# Substitutions in a nanobody against a Streptomyces phage tail assembly protein

The target was a phage tail assembly protein from Streptomyces, or possibly one domain of it: MNAVSFDDLMGEANEKYAALPLKTRAGKTVNLRSLAMLPKEGRKTAEVLLKSMNSEGNDDSDDGTDKAEKTIRDFLTVVADDSAAMRAEVKDYPLAVLMILVEKYSGGTQSGEASGSAA

The starting binder was a nanobody of 119 residues: DVQLVESGGGLVQAGGSLRLSCAASGFNLNFFNAYWGRQAPGKGREWVSGISPLDDDTAYASSVKGRFTISRDNAKNTLYLQMNNLKPEDTALYYCARGFKALPGMRYWGQGTQVTVSS

All structures and binding outcomes described here were computed, not measured. Numbering is sequential along each chain, and residues belong to the binder unless labelled as the target's.

The site was largely helical, with hydrophobic surfaces alongside polar and charged groups. In CDR1, the first of the nanobody's three binding loops, F31 lay against target L35, L50, F75, Y105 and S106, while F32 met target V102. In CDR2, P53 rested on target N54, L54 touched target E47 and L50, and D55 formed a salt bridge with target K51. From CDR3, F100, L103 and M106 gathered around target M99, and R98 paired with target E103. Each variant was made from the best design up to that point, called the parent sequence, and compared with it.

(1) The S52A/F100Y variant was predicted to bind on par with the parent sequence. S52 in CDR2 had only grazed target K51, and alanine made no lasting contact. F100 had lain against target M53, N54, I72 and M99, of which tyrosine kept only M53 and N54. New contacts from P53 to target L50 and from A102 to target G64 and T65 may have offset that loss. Neither substitution was kept.

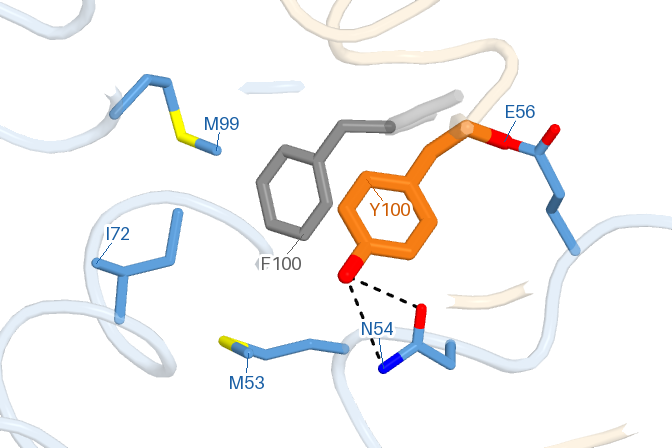
F100Y is shown with the old side chain in gray, the new one in orange, and target M53, N54, E56, I72 and M99 in blue. In every panel, a dashed line is a polar contact in that particular model; some don't hold up in repeat predictions, and the text doesn't count them.

(2) F32->H/F100->Y destabilized the modelled complex relative to the parent sequence. Both substitutions put polar groups where phenylalanine had met hydrophobic surface, F32 at target V102 and F100 around target M53, I72 and M99. Burying such groups without partners could have been costly, but the variant had no reliable placement on the target in which to check this.

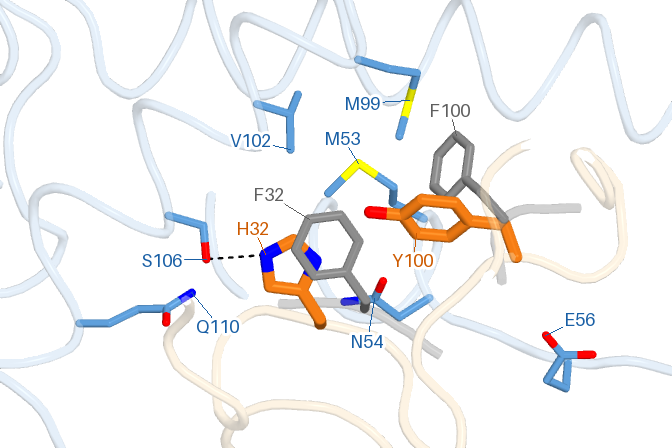
F32->H and F100->Y are shown with target M53, N54, M99, V102 and S106.

(3) F100->Y alone appeared detrimental to predicted binding. No trustworthy bound structure emerged, but the only chemical difference was a hydroxyl, which plausibly suited the surface of target M53, I72 and M99 poorly. The same substitution had been tolerated alongside S52->A, so its cost seemed to depend on context.

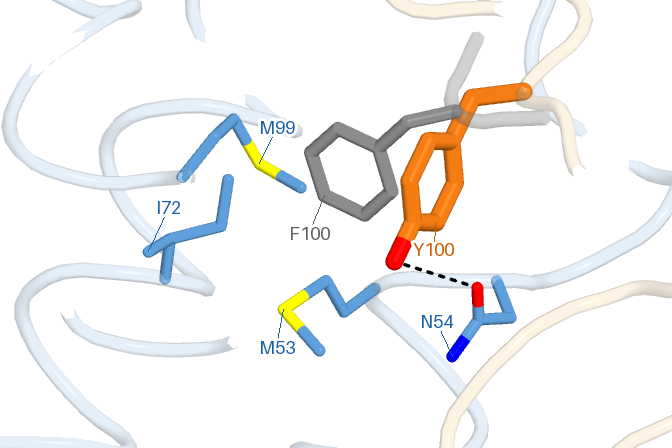
F100->Y is shown among target M53, N54, I72 and M99.

(4) The binder carrying N28->H matched the parent sequence in predicted binding. This CDR1 position kept its packing and backbone hydrogen bond with target S106, and histidine also reached target Q110, touching it and forming a hydrogen bond. Elsewhere, L103 lost contact with target M99. The added contacts brought no clear net gain, and the parent sequence stayed.

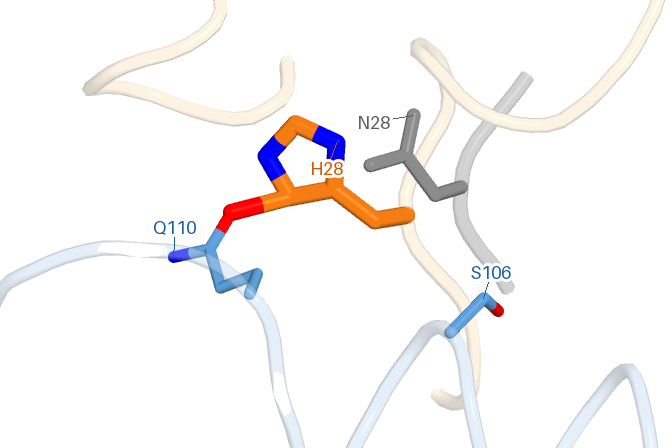
N28->H is shown beside target S106 and Q110.

(5) For Y35->S/P53->H, computed binding was weaker than that of the parent sequence. Y35 in CDR1 had made no persistent target contact, whereas P53 had rested on target N54. The variant's arrangement was uncertain. Removing an aromatic ring might have undermined the nanobody's own packing, and replacing proline might have loosened CDR2, but the effects could not be separated.

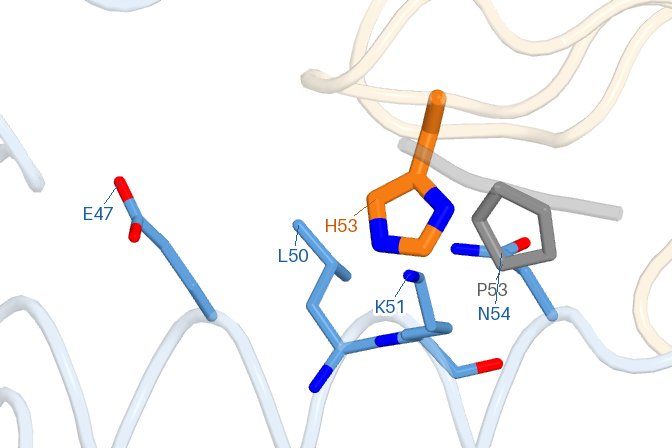
P53->H is shown with target E47, L50, K51 and N54.

(6) N33->A left the predicted stability of the complex about unchanged and was not kept. N33 in CDR1 had touched target N54 and made a backbone hydrogen bond to it, and alanine preserved both, suggesting that the amide side chain was dispensable. P53 gained contact with target K51, and K101 gained a backbone hydrogen bond with target M53 and a salt bridge with target D59, while L103 lost target M99.

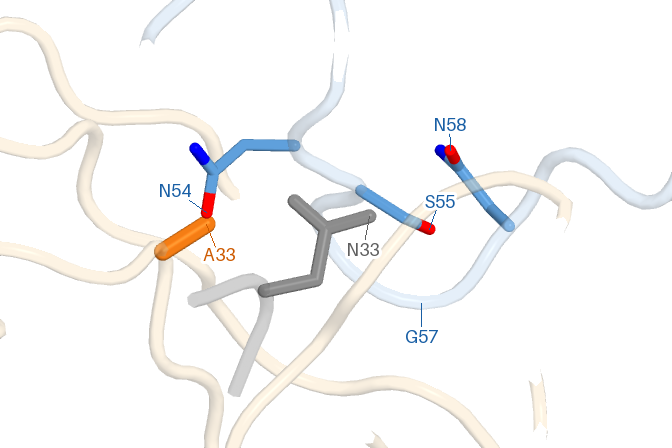
N33->A is shown near target N54, S55, G57 and N58.

(7) F32->M/Y35->R appeared harmful to modelled binding. Methionine replaced the rigid ring against target V102 with a flexible chain, and arginine put a charge at a position that had not steadily touched the target. Either could have been responsible, and the new contacts could not be assigned with confidence.

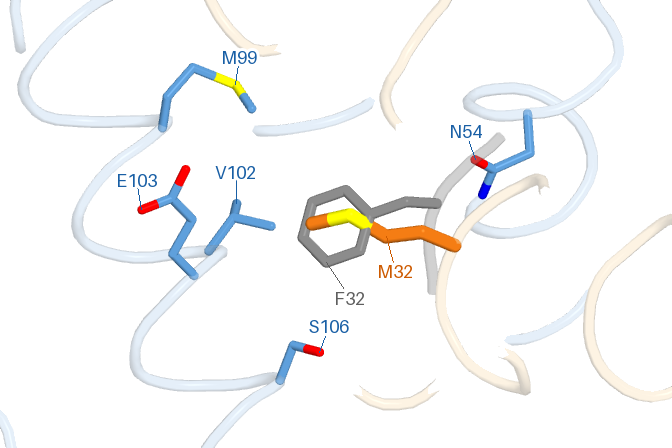
F32->M is shown with target N54, M99, V102, E103 and S106.

(8) The binder carrying F31->S was predicted to underperform the parent sequence. F31 had nestled among target L35, L50, F75, Y105 and S106, a mostly hydrophobic pocket. No dependable pose was found for the variant, but small, polar serine would presumably have left much of that pocket empty.

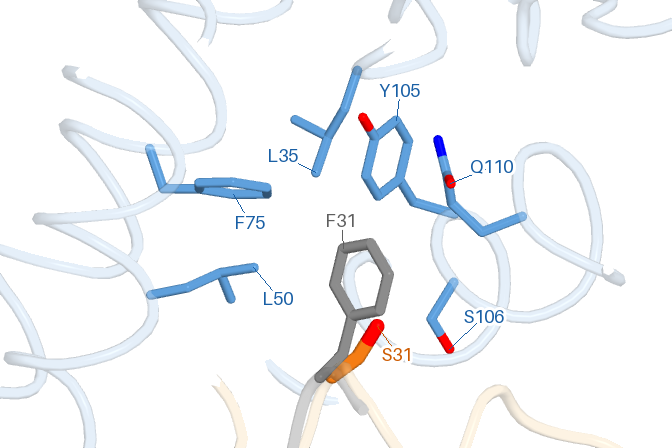
F31->S, laid onto the earlier design's pose, is shown with target L35, L50, F75, Y105 and S106.

(9) With F32->V, binding was expected to be weaker than that of the parent sequence. The aromatic ring had covered target V102, and where valine sat remained unresolved. Because valine is also nonpolar, the result suggested that hydrophobicity alone was insufficient and that the ring's reach or flat shape mattered.

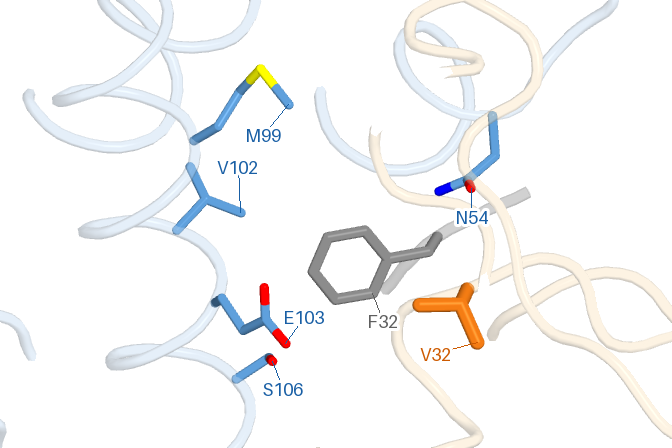
F32->V is shown with target N54, M99, V102, E103 and S106.

(10) P53->R/M106->F was computed to destabilize the complex. Compact proline against target N54 became a long, charged residue, and flexible methionine against target M99 became a rigid ring. The variant could not be placed reliably, and neither substitution could be singled out as the cause.

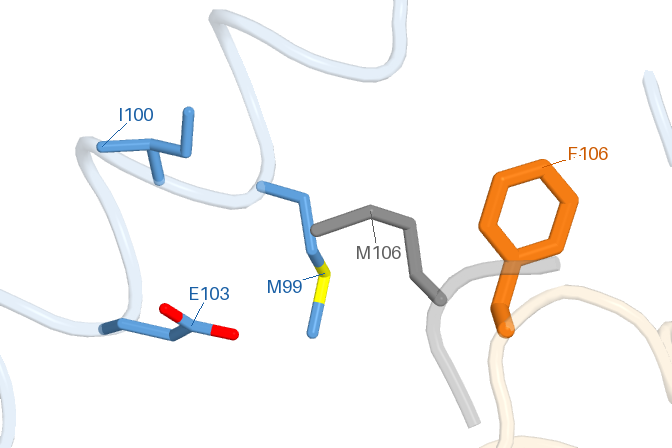
M106->F, laid onto the earlier design's pose, is shown with target M99, I100 and E103.

(11) N28->H/S52->A appeared beneficial to predicted binding, and this variant became the parent sequence. H28 again retained the contacts with target S106 and added packing and a hydrogen bond with target Q110. Position 52 gave up its faint contact with target K51, and F27 newly met target E103. Since N28->H alone had been neutral, S52->A seemed to tip the balance in this background, perhaps by changing how CDR2 settled, as alanine itself made no stable contact.

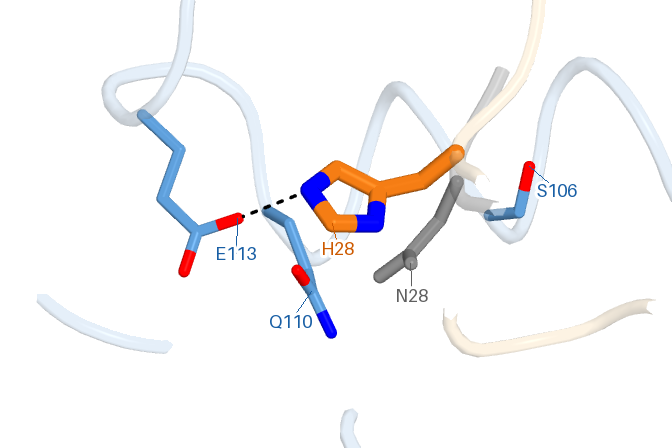
N28->H is shown with target S106, Q110 and E113.

(12) The binder carrying F32->S/L103->Y fell far short of the new parent sequence in predicted binding. In that parent, F32 lay against target V102 and E103, and L103 in CDR3 against target A68 and L95. The variant had no well-defined pose. Loss of the ring at position 32 was consistent with earlier setbacks, and the bulkier tyrosine may have added crowding, although it was not tested alone.

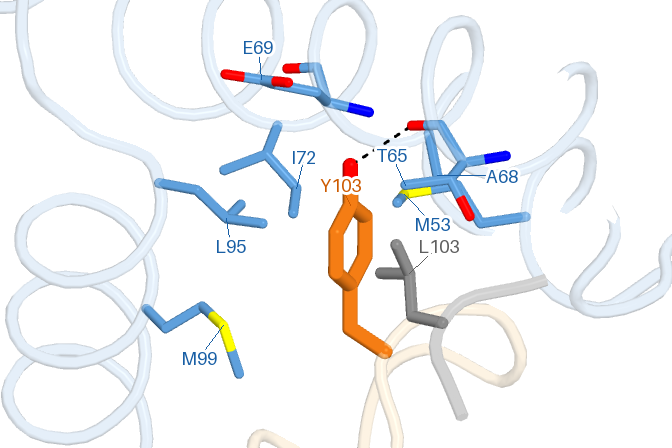
L103->Y is shown with target M53, A68, I72, L95 and M99.

(13) For F100->M/K101->G, modelled binding was level with that of the parent sequence, which was retained. Methionine kept target M53 and N54 and exchanged target M99 for V102. K101 had touched target N58 and D59 and hydrogen-bonded to the backbone of the former, whereas glycine only brushed target M53, N54 and E56. F32 gained target S106 as H28 lost it, and F27 lost target E103. A flexible hydrophobic side chain thus seemed acceptable at position 100, at least beside glycine.

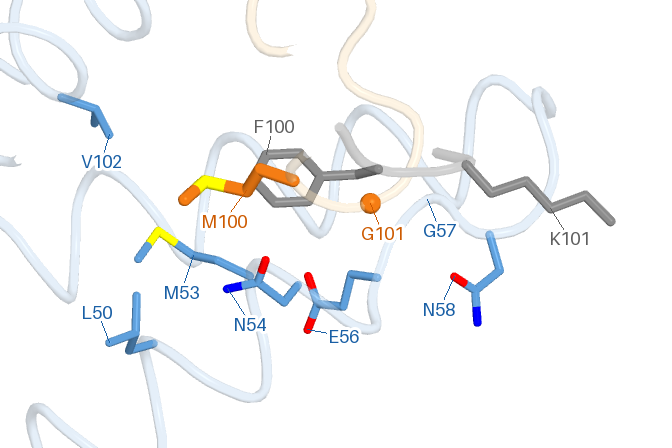
F100->M/K101->G is shown with target M53, N54, E56, N58 and V102.

(14) A102->V/Y108->W made the predicted complex less stable. Both CDR3 side chains grew, although A102 had contributed through a backbone hydrogen bond to target T65 and Y108 had scarcely reached target E103. The extra bulk may have disturbed the loop, but the variant's structure was too uncertain to tell.

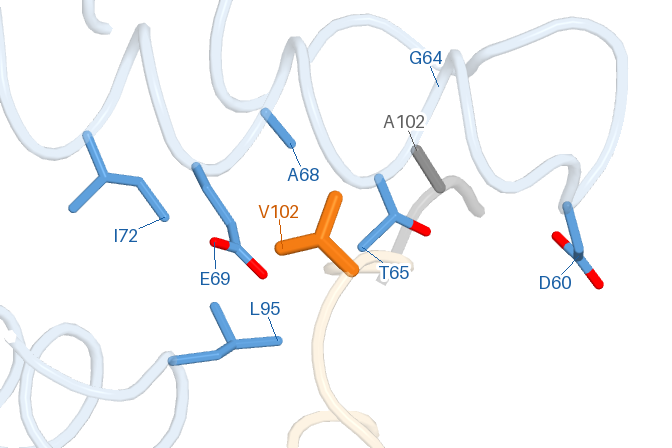
A102->V, laid onto the earlier design's pose, is shown with target G64, T65, A68 and E69.

(15) N33->I/D55->N appeared unfavorable for computed binding. N33 had packed against target N54 and hydrogen-bonded with it, and D55 had paired with target K51. No convincing pose was obtained, but neutral asparagine cannot form that salt bridge. Since alanine had been tolerated at position 33, any cost from isoleucine more likely came from its branched bulk than from loss of the amide.

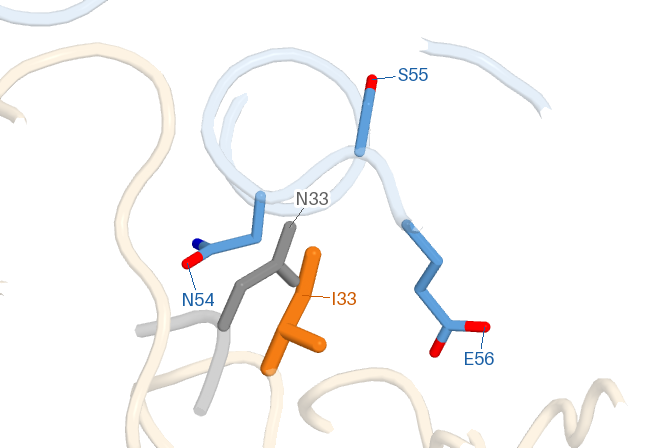
N33->I is shown beside target N54, S55 and E56.

(16) The binder carrying P53->L underperformed the parent sequence in predicted binding. Proline had sat against target N54, and leucine's contacts could not be established. This variant isolated position 53, where histidine and arginine had also accompanied losses. Proline's compact shape or its restraint of the CDR2 backbone could account for all of these results.

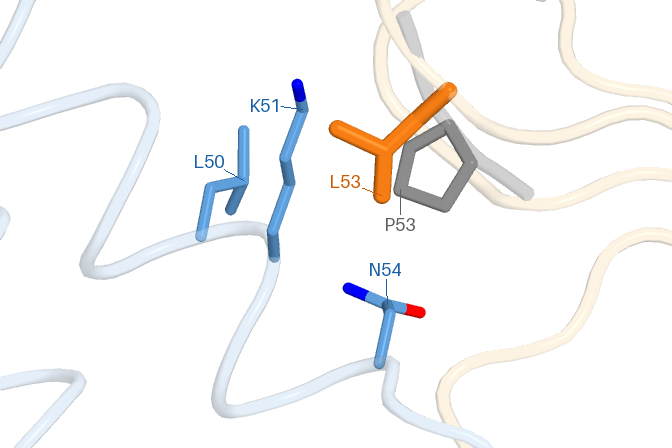
P53->L is shown with target L50, K51 and N54.

(17) The N30->L variant was predicted to bind more strongly than the parent sequence and replaced it. Both asparagine and leucine at this CDR1 position only skimmed target Q110, and H28 lost its hydrogen bond to that residue. The contacts did not explain the improvement.

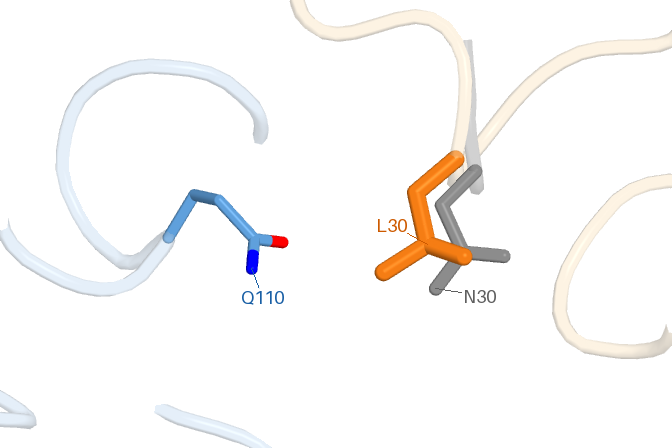
N30->L is shown beside target Q110.

(18) M106->Y/R107->I greatly stabilized the modelled complex, and both CDR3 substitutions were carried forward. M106 had touched target L95 and M99, while tyrosine kept only the former, and neither residue at position 107 engaged the target steadily. Elsewhere, F31 gained target F75, A52 met target N54, and N33 formed a new hydrogen bond to target N54 as backbone-mediated bonds from F31 and N33 to that residue disappeared. These shifts suggested that the binder had reseated, although neither substitution could be credited alone.

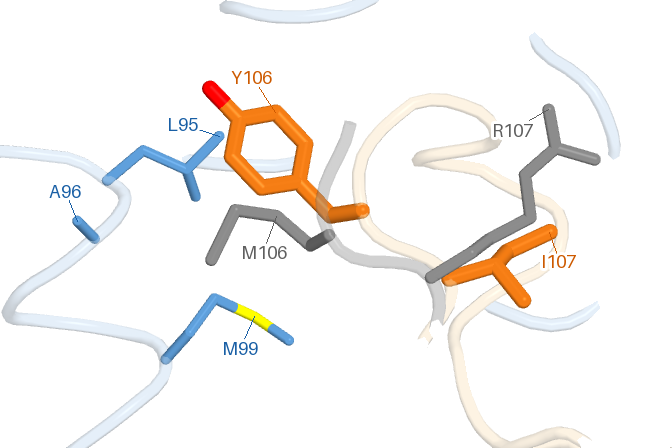
M106->Y/R107->I is shown with target L95, A96 and M99.

(19) F31->V appeared severely detrimental to predicted binding and was not kept. Valine still touched target L50 and S106 but lost the ring's contacts with target L35, F75, Y105 and Q110. L54 also lost target K51, and K101 lost its backbone bond with target M53 and its contact with target N54, while L103 gained target T65. As with serine, the side chain was probably too short to fill the pocket.

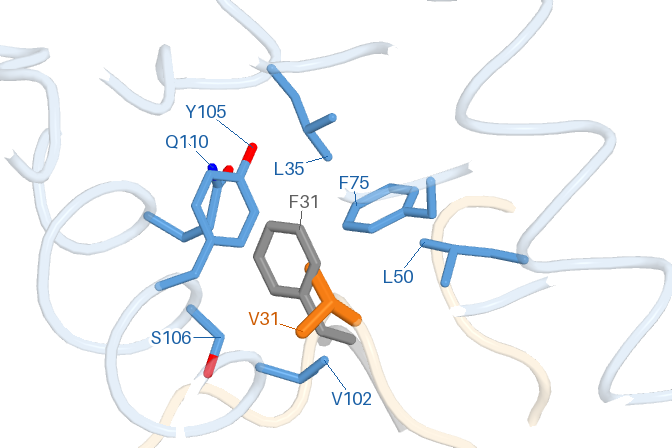
F31->V is shown with target L35, L50, F75, Y105, S106 and Q110.

The best design overall carried N28->H/N30->L/S52->A/M106->Y/R107->I. It was predicted to bind far better than the starting nanobody, and its interface was modelled with confidence.

Its sequence was: DVQLVESGGGLVQAGGSLRLSCAASGFHLLFFNAYWGRQAPGKGREWVSGIAPLDDDTAYASSVKGRFTISRDNAKNTLYLQMNNLKPEDTALYYCARGFKALPGYIYWGQGTQVTVSS

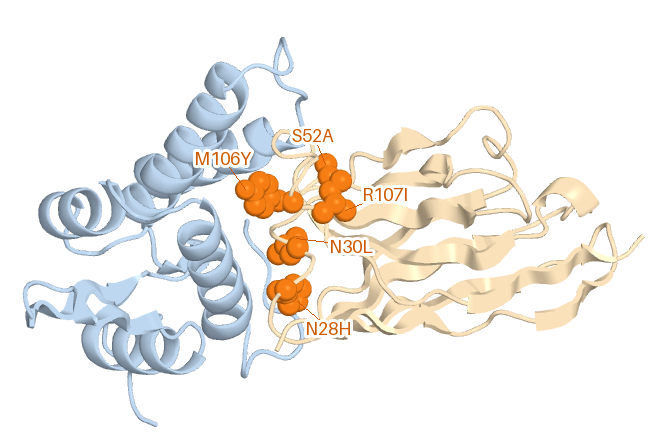
The whole final complex is shown with the target in pale blue, the binder in pale orange, and the side chains that differ from the start as orange spheres.

Taken together, the predictions favored large hydrophobic side chains against the target's helices. The clearest case was F31, whose ring occupied the pocket formed by target L35, L50, F75 and Y105. Phenylalanine was also preferred at position 32, against target V102 and E103. Position 100, near target M53 and M99, suited phenylalanine and accepted methionine alongside K101->G. Proline was favored at position 53, and L54 and L103 supplied further nonpolar contact. The salt bridges from D55 to target K51 and from R98 to target E103 were present in the final model, although neither was tested alone.

The predicted gains came from around this core: histidine at 28 with alanine at 52, leucine at 30, and tyrosine at 106 with isoleucine at 107. Several of these residues made little direct contact, and an added hydrogen bond did not by itself signal improvement. The predictions argued against shrinking F31 or F32, replacing P53, or introducing tyrosine alone at position 100. With less certainty, because the substitutions came in pairs, they also disfavored replacing Y35, neutralizing D55, and adding bulk at positions 33, 102, 103 or 108.